Substitutions in a minibinder against a Mycobacteriaceae secretion protein

The target was a secretion protein from Mycobacteriaceae, possibly a single domain of it.

Target sequence: MTDQITYNYAAVGAFASDVGQRAAQLMEIHQDILQRTQAMADYFRGKGALTFFDAQQQMLHGLEGLIQTVSRHGQVVNNTMDSAQATDADIAQGFMA

Starting binder: QSSLSEIESIKEDIEEVKEKGEELKKENAENNPKKAKIVAAFLIELSELFGLVEEVEEFLKFQ

The two are predicted to dock like this:
Amino acid sequence: MTDQITYNYAAVGAFASDVGQRAAQLMEIHQDILQRTQAMADYFRGKGALTFFDAQQQMLHGLEGLIQTVSRHGQVVNNTMDSAQATDADIAQGFMA
Amino acid sequence: QSSLSEIESIKEDIEEVKEKGEELKKENAENNPKKAKIVAAFLIELSELFGLVEEVEEFLKFQ
């Protein structure tokens, strides 16, 4: 039972897919909250409602940025895996040539 | 890496929305109970969002 830090291409691919699923979940709940906020705007007036909606807008804007960041994170992981695989192929080719 | 500081900012934003929502719910509880229920349902979904953000945070911390 030796602990080794090695690249596992299947595990890296599963991580990238899981990151994509989390981005999709964030997008879905972002849309749900946006729809609730728009519906609530018809029923609520006054200073307390305005501060509540202002805080919501700031949160939703930040969440939009997080969704983009998580999506880019999955892309970087995939690019790293592709580069590692290409490097391994180049090394193998060099030994055989 | 700015993604973890971005998550902390979002958690703070969620906490502020929760605070304002609790105030709005309280303001409506006696005289507008149906409006207070609408806010309560929103706060439940906000708790779902917070949980998802925490799952994303854990995921990013391990990679």

All structures and binding effects described here were computed, and none was measured.

Trial 1. The binder substitutions p.Glu16Gln/p.Phe42Trp/p.Leu49Met came out far behind in the prediction against the template, the best design so far and here the starting binder. Helix 1 position 16 still only grazed target Ala55. On helix 2, Trp42 kept phenylalanine's contacts with target Ile33, Arg36, Met40, Phe52 and Gln56, and Met49 kept leucine's with Ile29, Ile33, Met59 and Leu63. Binder Glu45 lost target Ile29, but such similar contacts hardly explained the drop.

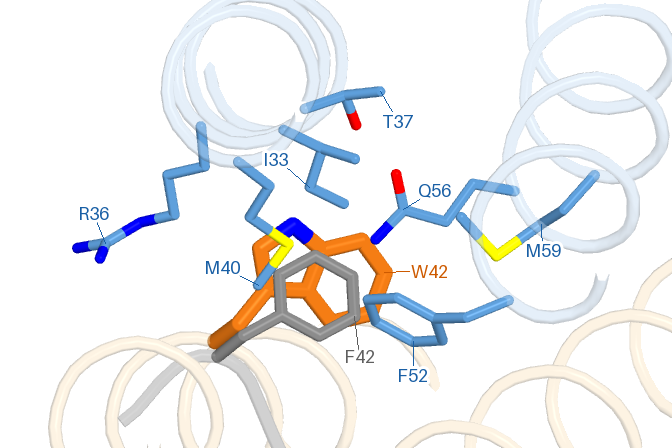
Binder p.Phe42Trp near target Ile33, Arg36, Met40, Phe52 and Gln56, with the old side chain gray, the new one orange and target residues blue. The close-ups each come from a single predicted structure, whose polar contacts are dashed; the text follows the consensus of the predictions, so the two can differ.

Trial 2. With p.Glu6Leu/p.Glu45Asp/p.Leu52Phe, predicted binding was much weaker. On helix 1, Leu6 lay against target Gly65 and Leu66 but could not make glutamate's hydrogen bonds to Thr69 and the Leu66 backbone. On helix 2, the shorter Asp45 kept the salt bridge to target Arg36 but stopped packing against it, Ile29 and Ile33. Phe52 added target Ile29 to Gln25 and Leu26. Either set of losses could have mattered.

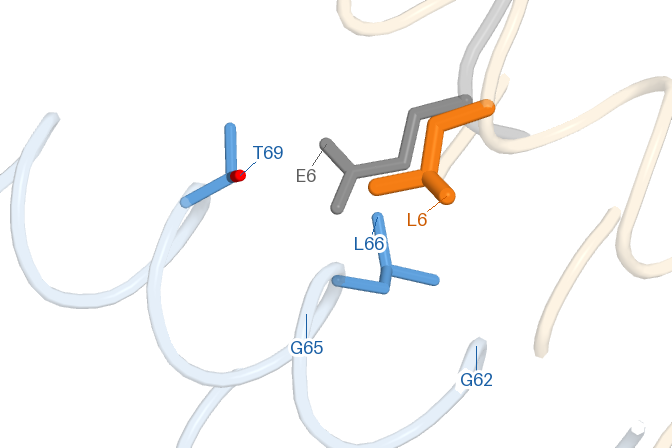
Binder p.Glu6Leu beside target Gly62, Gly65, Leu66 and Thr69.

Trial 3. The substitution p.Phe59Trp left the prediction essentially unchanged, and the template stayed. Near the end of helix 2, the larger ring kept target Phe15 and Val19 and exchanged Asp18 for His73, apparently an even trade.

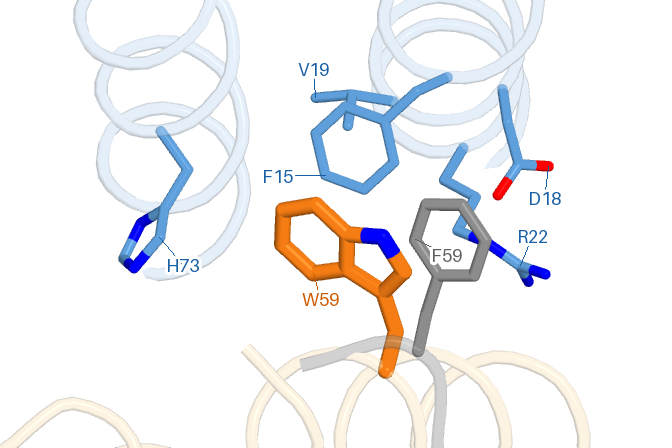
Binder p.Phe59Trp with target Phe15, Asp18, Val19, Arg22 and His73.

Trial 4. For p.Glu6Thr/p.Asp13Phe/p.Leu60Asp, the prediction fell far behind the template. On helix 1, the short Thr6 had no stable contact with the target, and Phe13 packed against target Gln58 and Met59 without aspartate's hydrogen bond to Gln58. On helix 2, Asp60 gave up leucine's contact with target His73. Losing a hold at both ends of the binder plausibly contributed, though no substitution was isolated.

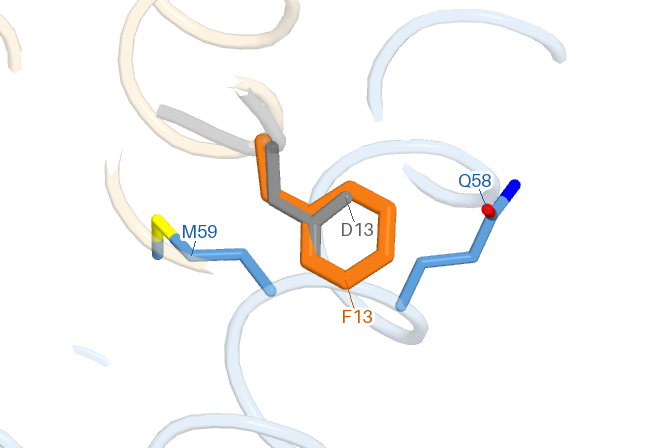
Binder p.Asp13Phe beside target Gln58 and Met59.

Trial 5. The helix 2 combination p.Ile38Leu/p.Phe42Tyr/p.Phe59Met was predicted to bind about as tightly as the template and was not kept. Leu38 held target Tyr43 but lost Met40. Tyr42 preserved phenylalanine's packing and added a hydrogen bond to target Gln56, presumably through its hydroxyl, while Met59 added target Arg22 to Phe15, Asp18 and Val19. Gains and losses may have cancelled.

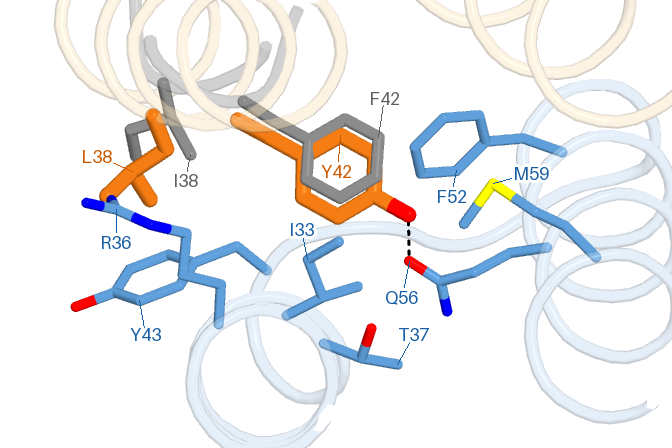
Binder p.Phe42Tyr and p.Ile38Leu with target Ile33, Arg36, Tyr43, Phe52 and Gln56.

Trial 6. The variant p.Ile10Trp/p.Gly21Ser/p.Phe42Met came out far behind in the prediction, and could not be placed reliably on the target. In the template, helix 1 residue Ile10 lay against target Gly62 and Leu66, Gly21 skimmed target Phe52, and helix 2 residue Phe42 filled the patch around target Met40. Tryptophan may have been too bulky so close to the target helix, but the other substitutions could also have been responsible.

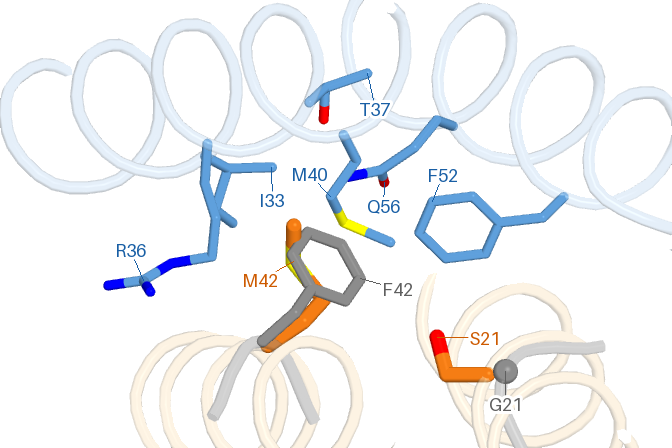
Binder p.Phe42Met and p.Gly21Ser with target Ile33, Arg36, Met40, Phe52 and Gln56.

Trial 7. With p.Leu60Phe, the binder was predicted to bind more tightly, and this design became the template. At the end of helix 2, leucine had touched only target His73, whereas phenylalanine also reached Thr69. The broader, flat ring probably covered this edge of the site more fully.

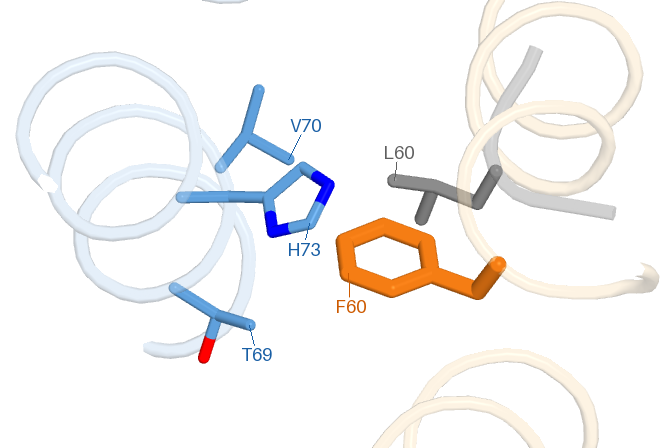
Binder p.Leu60Phe with target Thr69, Val70 and His73.

Trial 8. Introducing p.Ile10Val made no appreciable difference to predicted binding, so isoleucine stayed. Valine, also branched and nonpolar, maintained the helix 1 contacts with target Gly62 and Leu66, suggesting that isoleucine's extra carbon was dispensable.

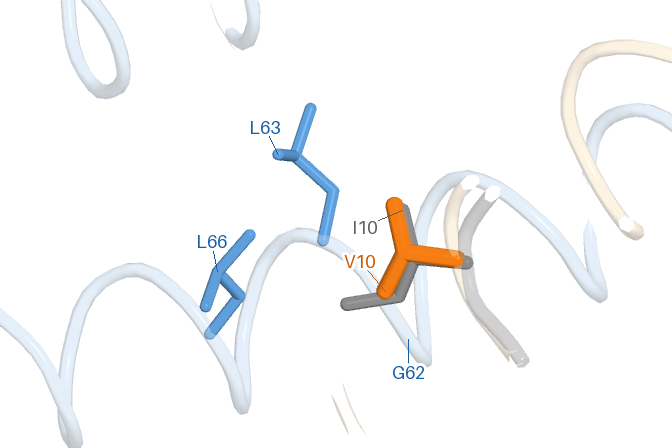
Binder p.Ile10Val with target Gly62, Leu63 and Leu66.

Trial 9. The set p.Val17Glu/p.Lys20Glu/p.Ile38Arg was predicted to bind far more weakly, with no dependable arrangement of the complex. On helix 1, Val17 had sat among target Phe52, Ala55, Gln56 and Met59, and Lys20 against Thr51 and Phe52. On helix 2, Ile38 had met target Met40 and Phe44. Putting charges in place of valine and isoleucine on these largely nonpolar surfaces was a likely cost, since burying a charge strips away its water.

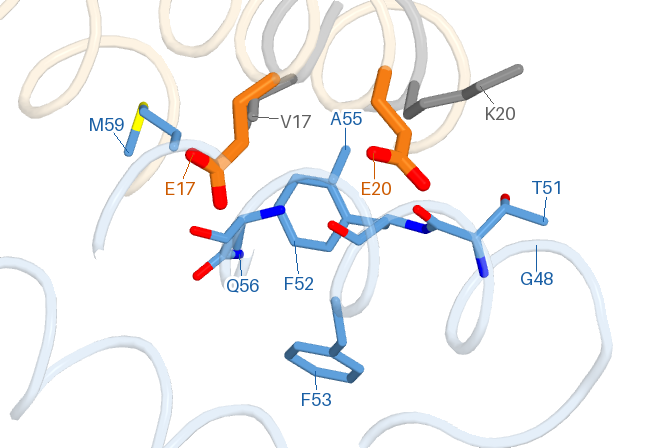
Binder p.Val17Glu and p.Lys20Glu, laid onto the template's pose, with target Thr51, Phe52, Ala55, Gln56 and Met59.

Trial 10. After p.Asn28Leu, the design came out behind in the prediction. Late in helix 1, asparagine had only brushed target Phe44, and leucine packed against it. Elsewhere, binder Glu48 gained target Ile29 and binder Ile7 lost Leu66. These shifts did not clearly explain the decline, but an added hydrophobic contact was evidently no guarantee of a gain.

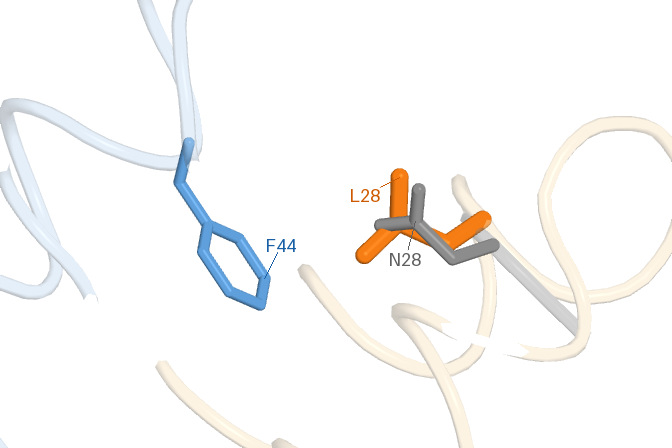
Binder p.Asn28Leu beside target Phe44.

Trial 11. The prediction for p.Leu24Met was level with the template, which was retained. Methionine occupied leucine's place on helix 1 against target Phe44, Ala49 and Phe52, so this nonpolar patch seemed to accept either shape.

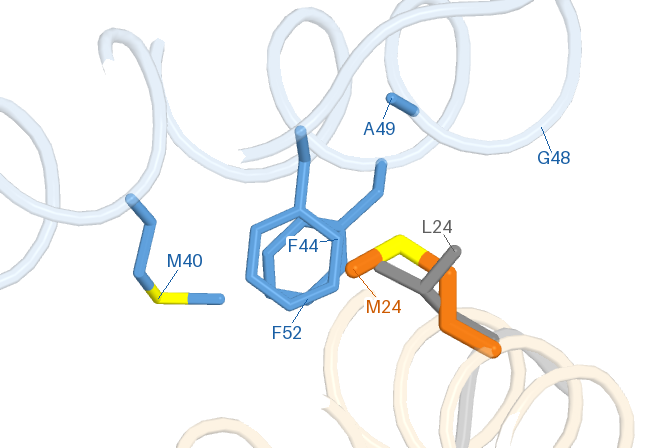
Binder p.Leu24Met with target Phe44, Ala49 and Phe52.

Trial 12. On helix 2, p.Ala41Ser/p.Glu45Met/p.Phe59Leu produced no clear change in predicted binding and was set aside. Ser41 formed a hydrogen bond to target Arg36, which alanine had scarcely reached. Met45 kept the packing against target Ile29, Asp32, Ile33 and Arg36, shedding both the Arg36 salt bridge and the like charge near Asp32, effects that may have offset each other. Leu59 lost target Asp18 but held Phe15, Val19 and Arg22.

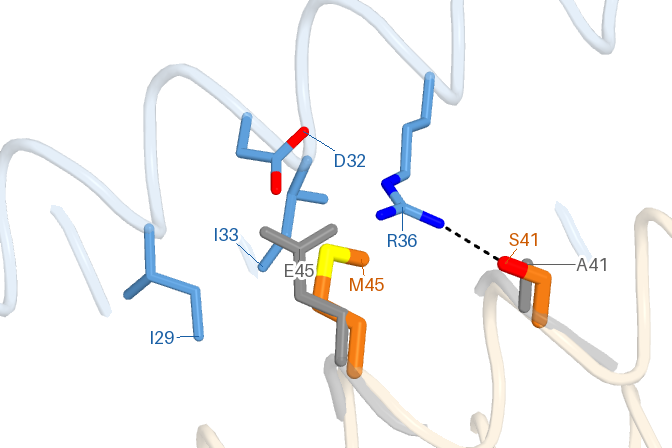
Binder p.Glu45Met and p.Ala41Ser with target Ile29, Asp32, Ile33 and Arg36.

Trial 13. With p.Glu55Arg, predicted binding held steady, and the template was unchanged. The substitution turned a helix 2 salt bridge with target Arg22 into a pairing of positive charges. That this cost so little suggested the bridge was a minor contributor, perhaps because water screened it.

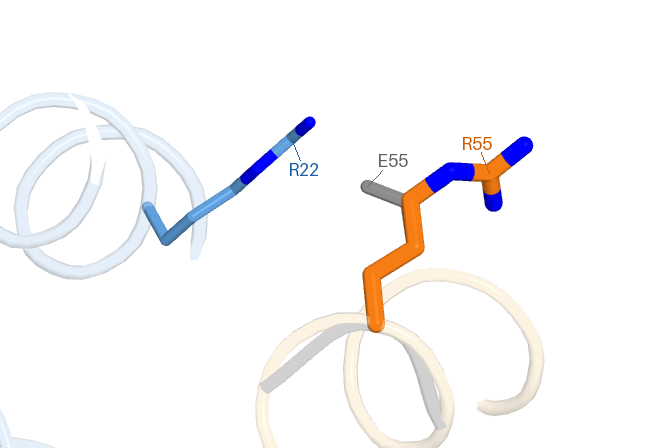
Binder p.Glu55Arg beside target Arg22.

Trial 14. The combination p.Asp13Leu/p.Phe42Asn/p.Phe59Leu came out ahead in the prediction and became the template. On helix 1, Leu13 replaced a hydrogen bond to target Gln58 with packing against it, while keeping Met59. On helix 2, Asn42 lost target Ile33, retained Arg36, Met40 and Phe52, and hydrogen-bonded to Gln56. Leu59 kept target Phe15, Asp18 and Val19 but lost Arg22. Binder Ile10 also gained target Leu63. A nonpolar side chain beside target Met59 and an amide partner for Gln56 were both plausible benefits, but neither was tested alone.

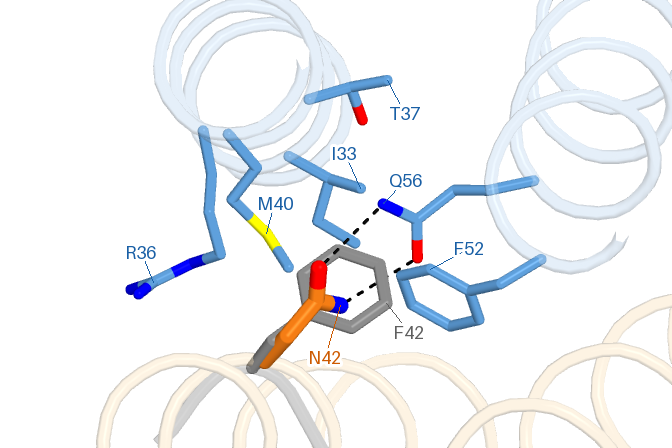
Binder p.Phe42Asn with target Ile33, Arg36, Met40, Phe52 and Gln56.

Trial 15. For p.Ile14His/p.Val17Leu/p.Glu45His, modelled binding was much weaker and the binder's placement uncertain. Helix 1 residues Ile14 and Val17 had both rested on target Met59, with Val17 also against Phe52, Ala55 and Gln56. Helix 2 residue Glu45 had paired with target Arg36. A polar ring and a larger branched side chain may have disturbed the packing around Met59, although the cause remained unresolved.

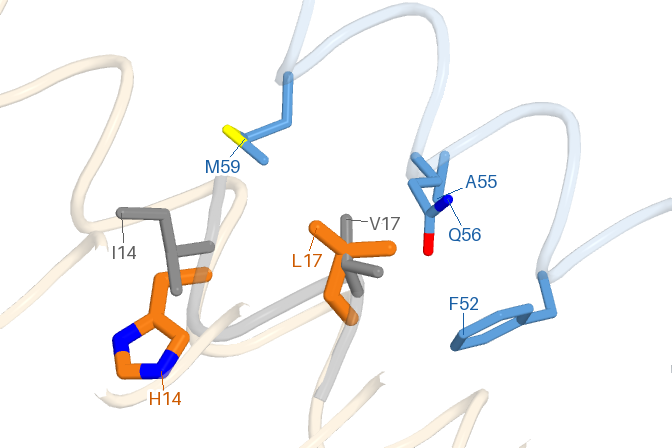
Binder p.Val17Leu and p.Ile14His with target Phe52, Ala55, Gln56 and Met59.

Trial 16. The variant p.Glu48Tyr finished even with the template in the prediction and was not carried forward. On helix 2, tyrosine packed against target Ile29, which glutamate had hardly touched. Binder Leu52 shifted from target Leu26 to Ile29, and binder Leu13 lost Gln58, so contact seemed mainly to have been redistributed.

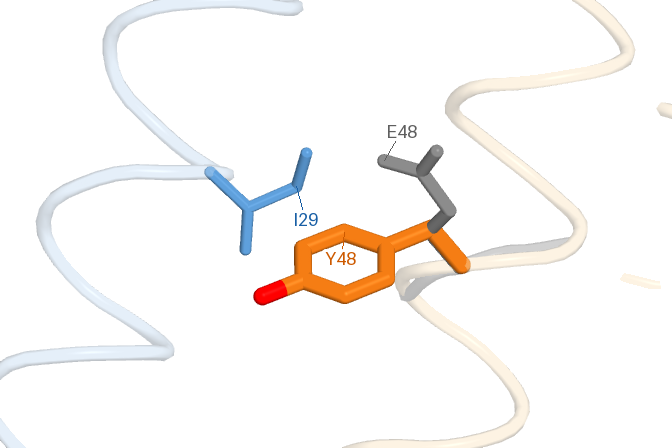
Binder p.Glu48Tyr beside target Ile29.

Trial 17. With p.Asn42Pro, the binder was predicted to bind more weakly. Proline kept target Arg36 and Met40 but lost the Phe52 contact and the Gln56 hydrogen bond. Lacking a backbone amide hydrogen, it may also have strained helix 2.

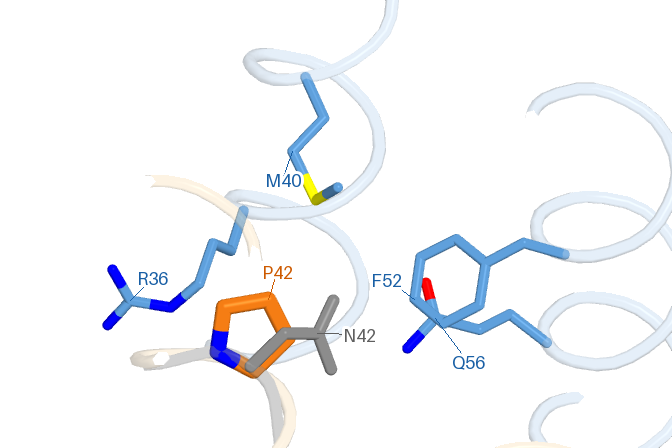
Binder p.Asn42Pro with target Arg36, Met40, Phe52 and Gln56.

Trial 18. The single substitution p.Val17Phe put the design far behind in the prediction. The ring on helix 1 touched the same target residues as valine: Phe52, Ala55, Gln56 and Met59. However, binder Ile10 lost target Leu63, Ile38 lost Phe44 and Asn42 lost Met40. Losses on both helices suggested that the ring overfilled a tight site and displaced the surrounding interface.

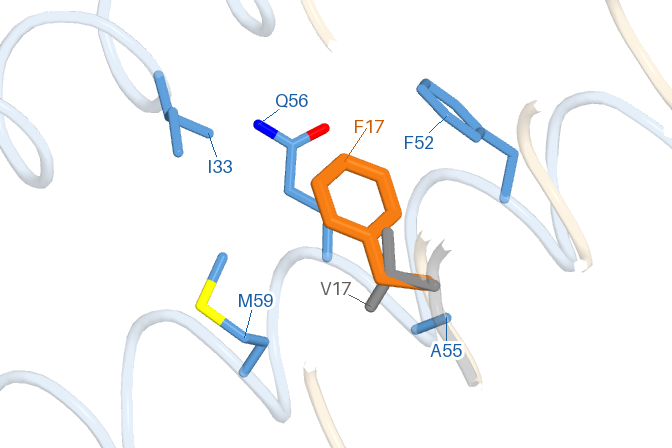
Binder p.Val17Phe with target Phe52, Ala55, Gln56 and Met59.

Trial 19. The variant p.Ile10Gln/p.Asn42Phe/p.Glu48Lys was predicted to bind far more weakly, and no trustworthy pose emerged. Helix 1 residue Ile10 had packed against target Gly62, Leu63 and Leu66. On helix 2, Asn42 had hydrogen-bonded to target Gln56, and Glu48 had only skirted Ile29. Because earlier templates accommodated Phe42 and position 48 was peripheral, polar glutamine at the nonpolar position 10 site was the likeliest cause, though unproven.

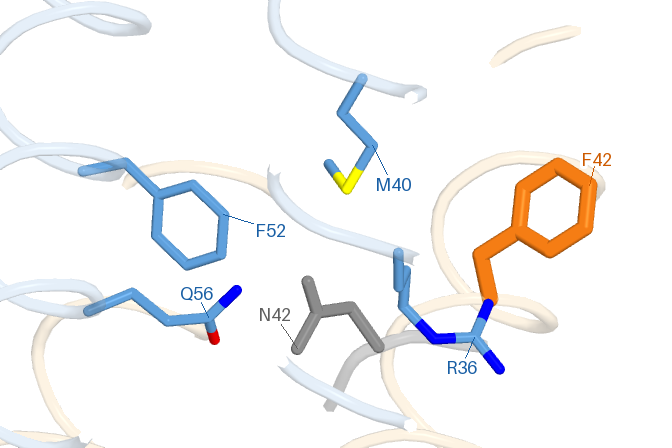
Binder p.Asn42Phe, laid onto the template's pose, with target Arg36, Met40, Phe52 and Gln56.

The best design overall came from trial 14 and carried p.Asp13Leu/p.Phe42Asn/p.Phe59Leu/p.Leu60Phe. It was predicted to bind more tightly than the starting binder, with a confidently modelled interface.

Final binder: QSSLSEIESIKELIEEVKEKGEELKKENAENNPKKAKIVAANLIELSELFGLVEEVEELFKFQ

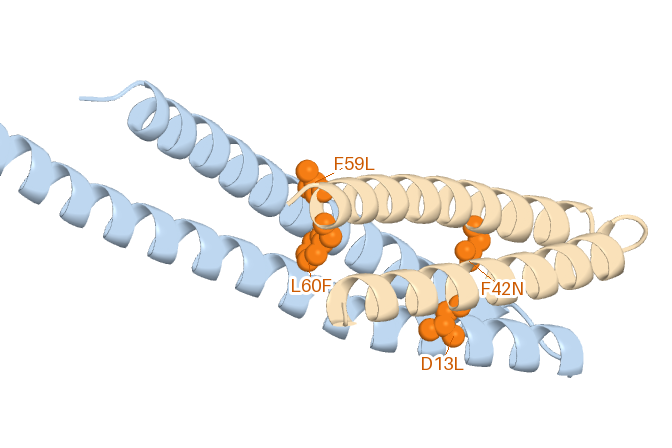
The final complex, with the target pale blue, the binder pale orange and side chains differing from the start as orange spheres.

The predictions favored a closely fitted nonpolar face along both binder helices. On helix 1, that meant isoleucine or valine at position 10 against target Gly62 and Leu66, a compact valine at 17 between target Phe52 and Met59, and leucine or methionine at 24 against target Phe44. The best design also kept Ile14 and Leu49 on target Met59. On helix 2, phenylalanine at 60 beside target His73 gave the only isolated gain, while neighboring position 59 accepted several hydrophobic side chains.

Leu13 and Asn42, the latter hydrogen-bonded to target Gln56, were favored only as part of a combination. Glu6 appeared worth keeping for its hydrogen bonds to target Leu66 and Thr69, although it was never replaced alone. The salt bridges from binder positions 45 and 55 seemed less important.

The predictions argued most directly against phenylalanine at binder position 17, proline at 42 and leucine at 28. Less certainly, they disfavored bulky or polar residues at 10 and charges at 17, 38 and 60.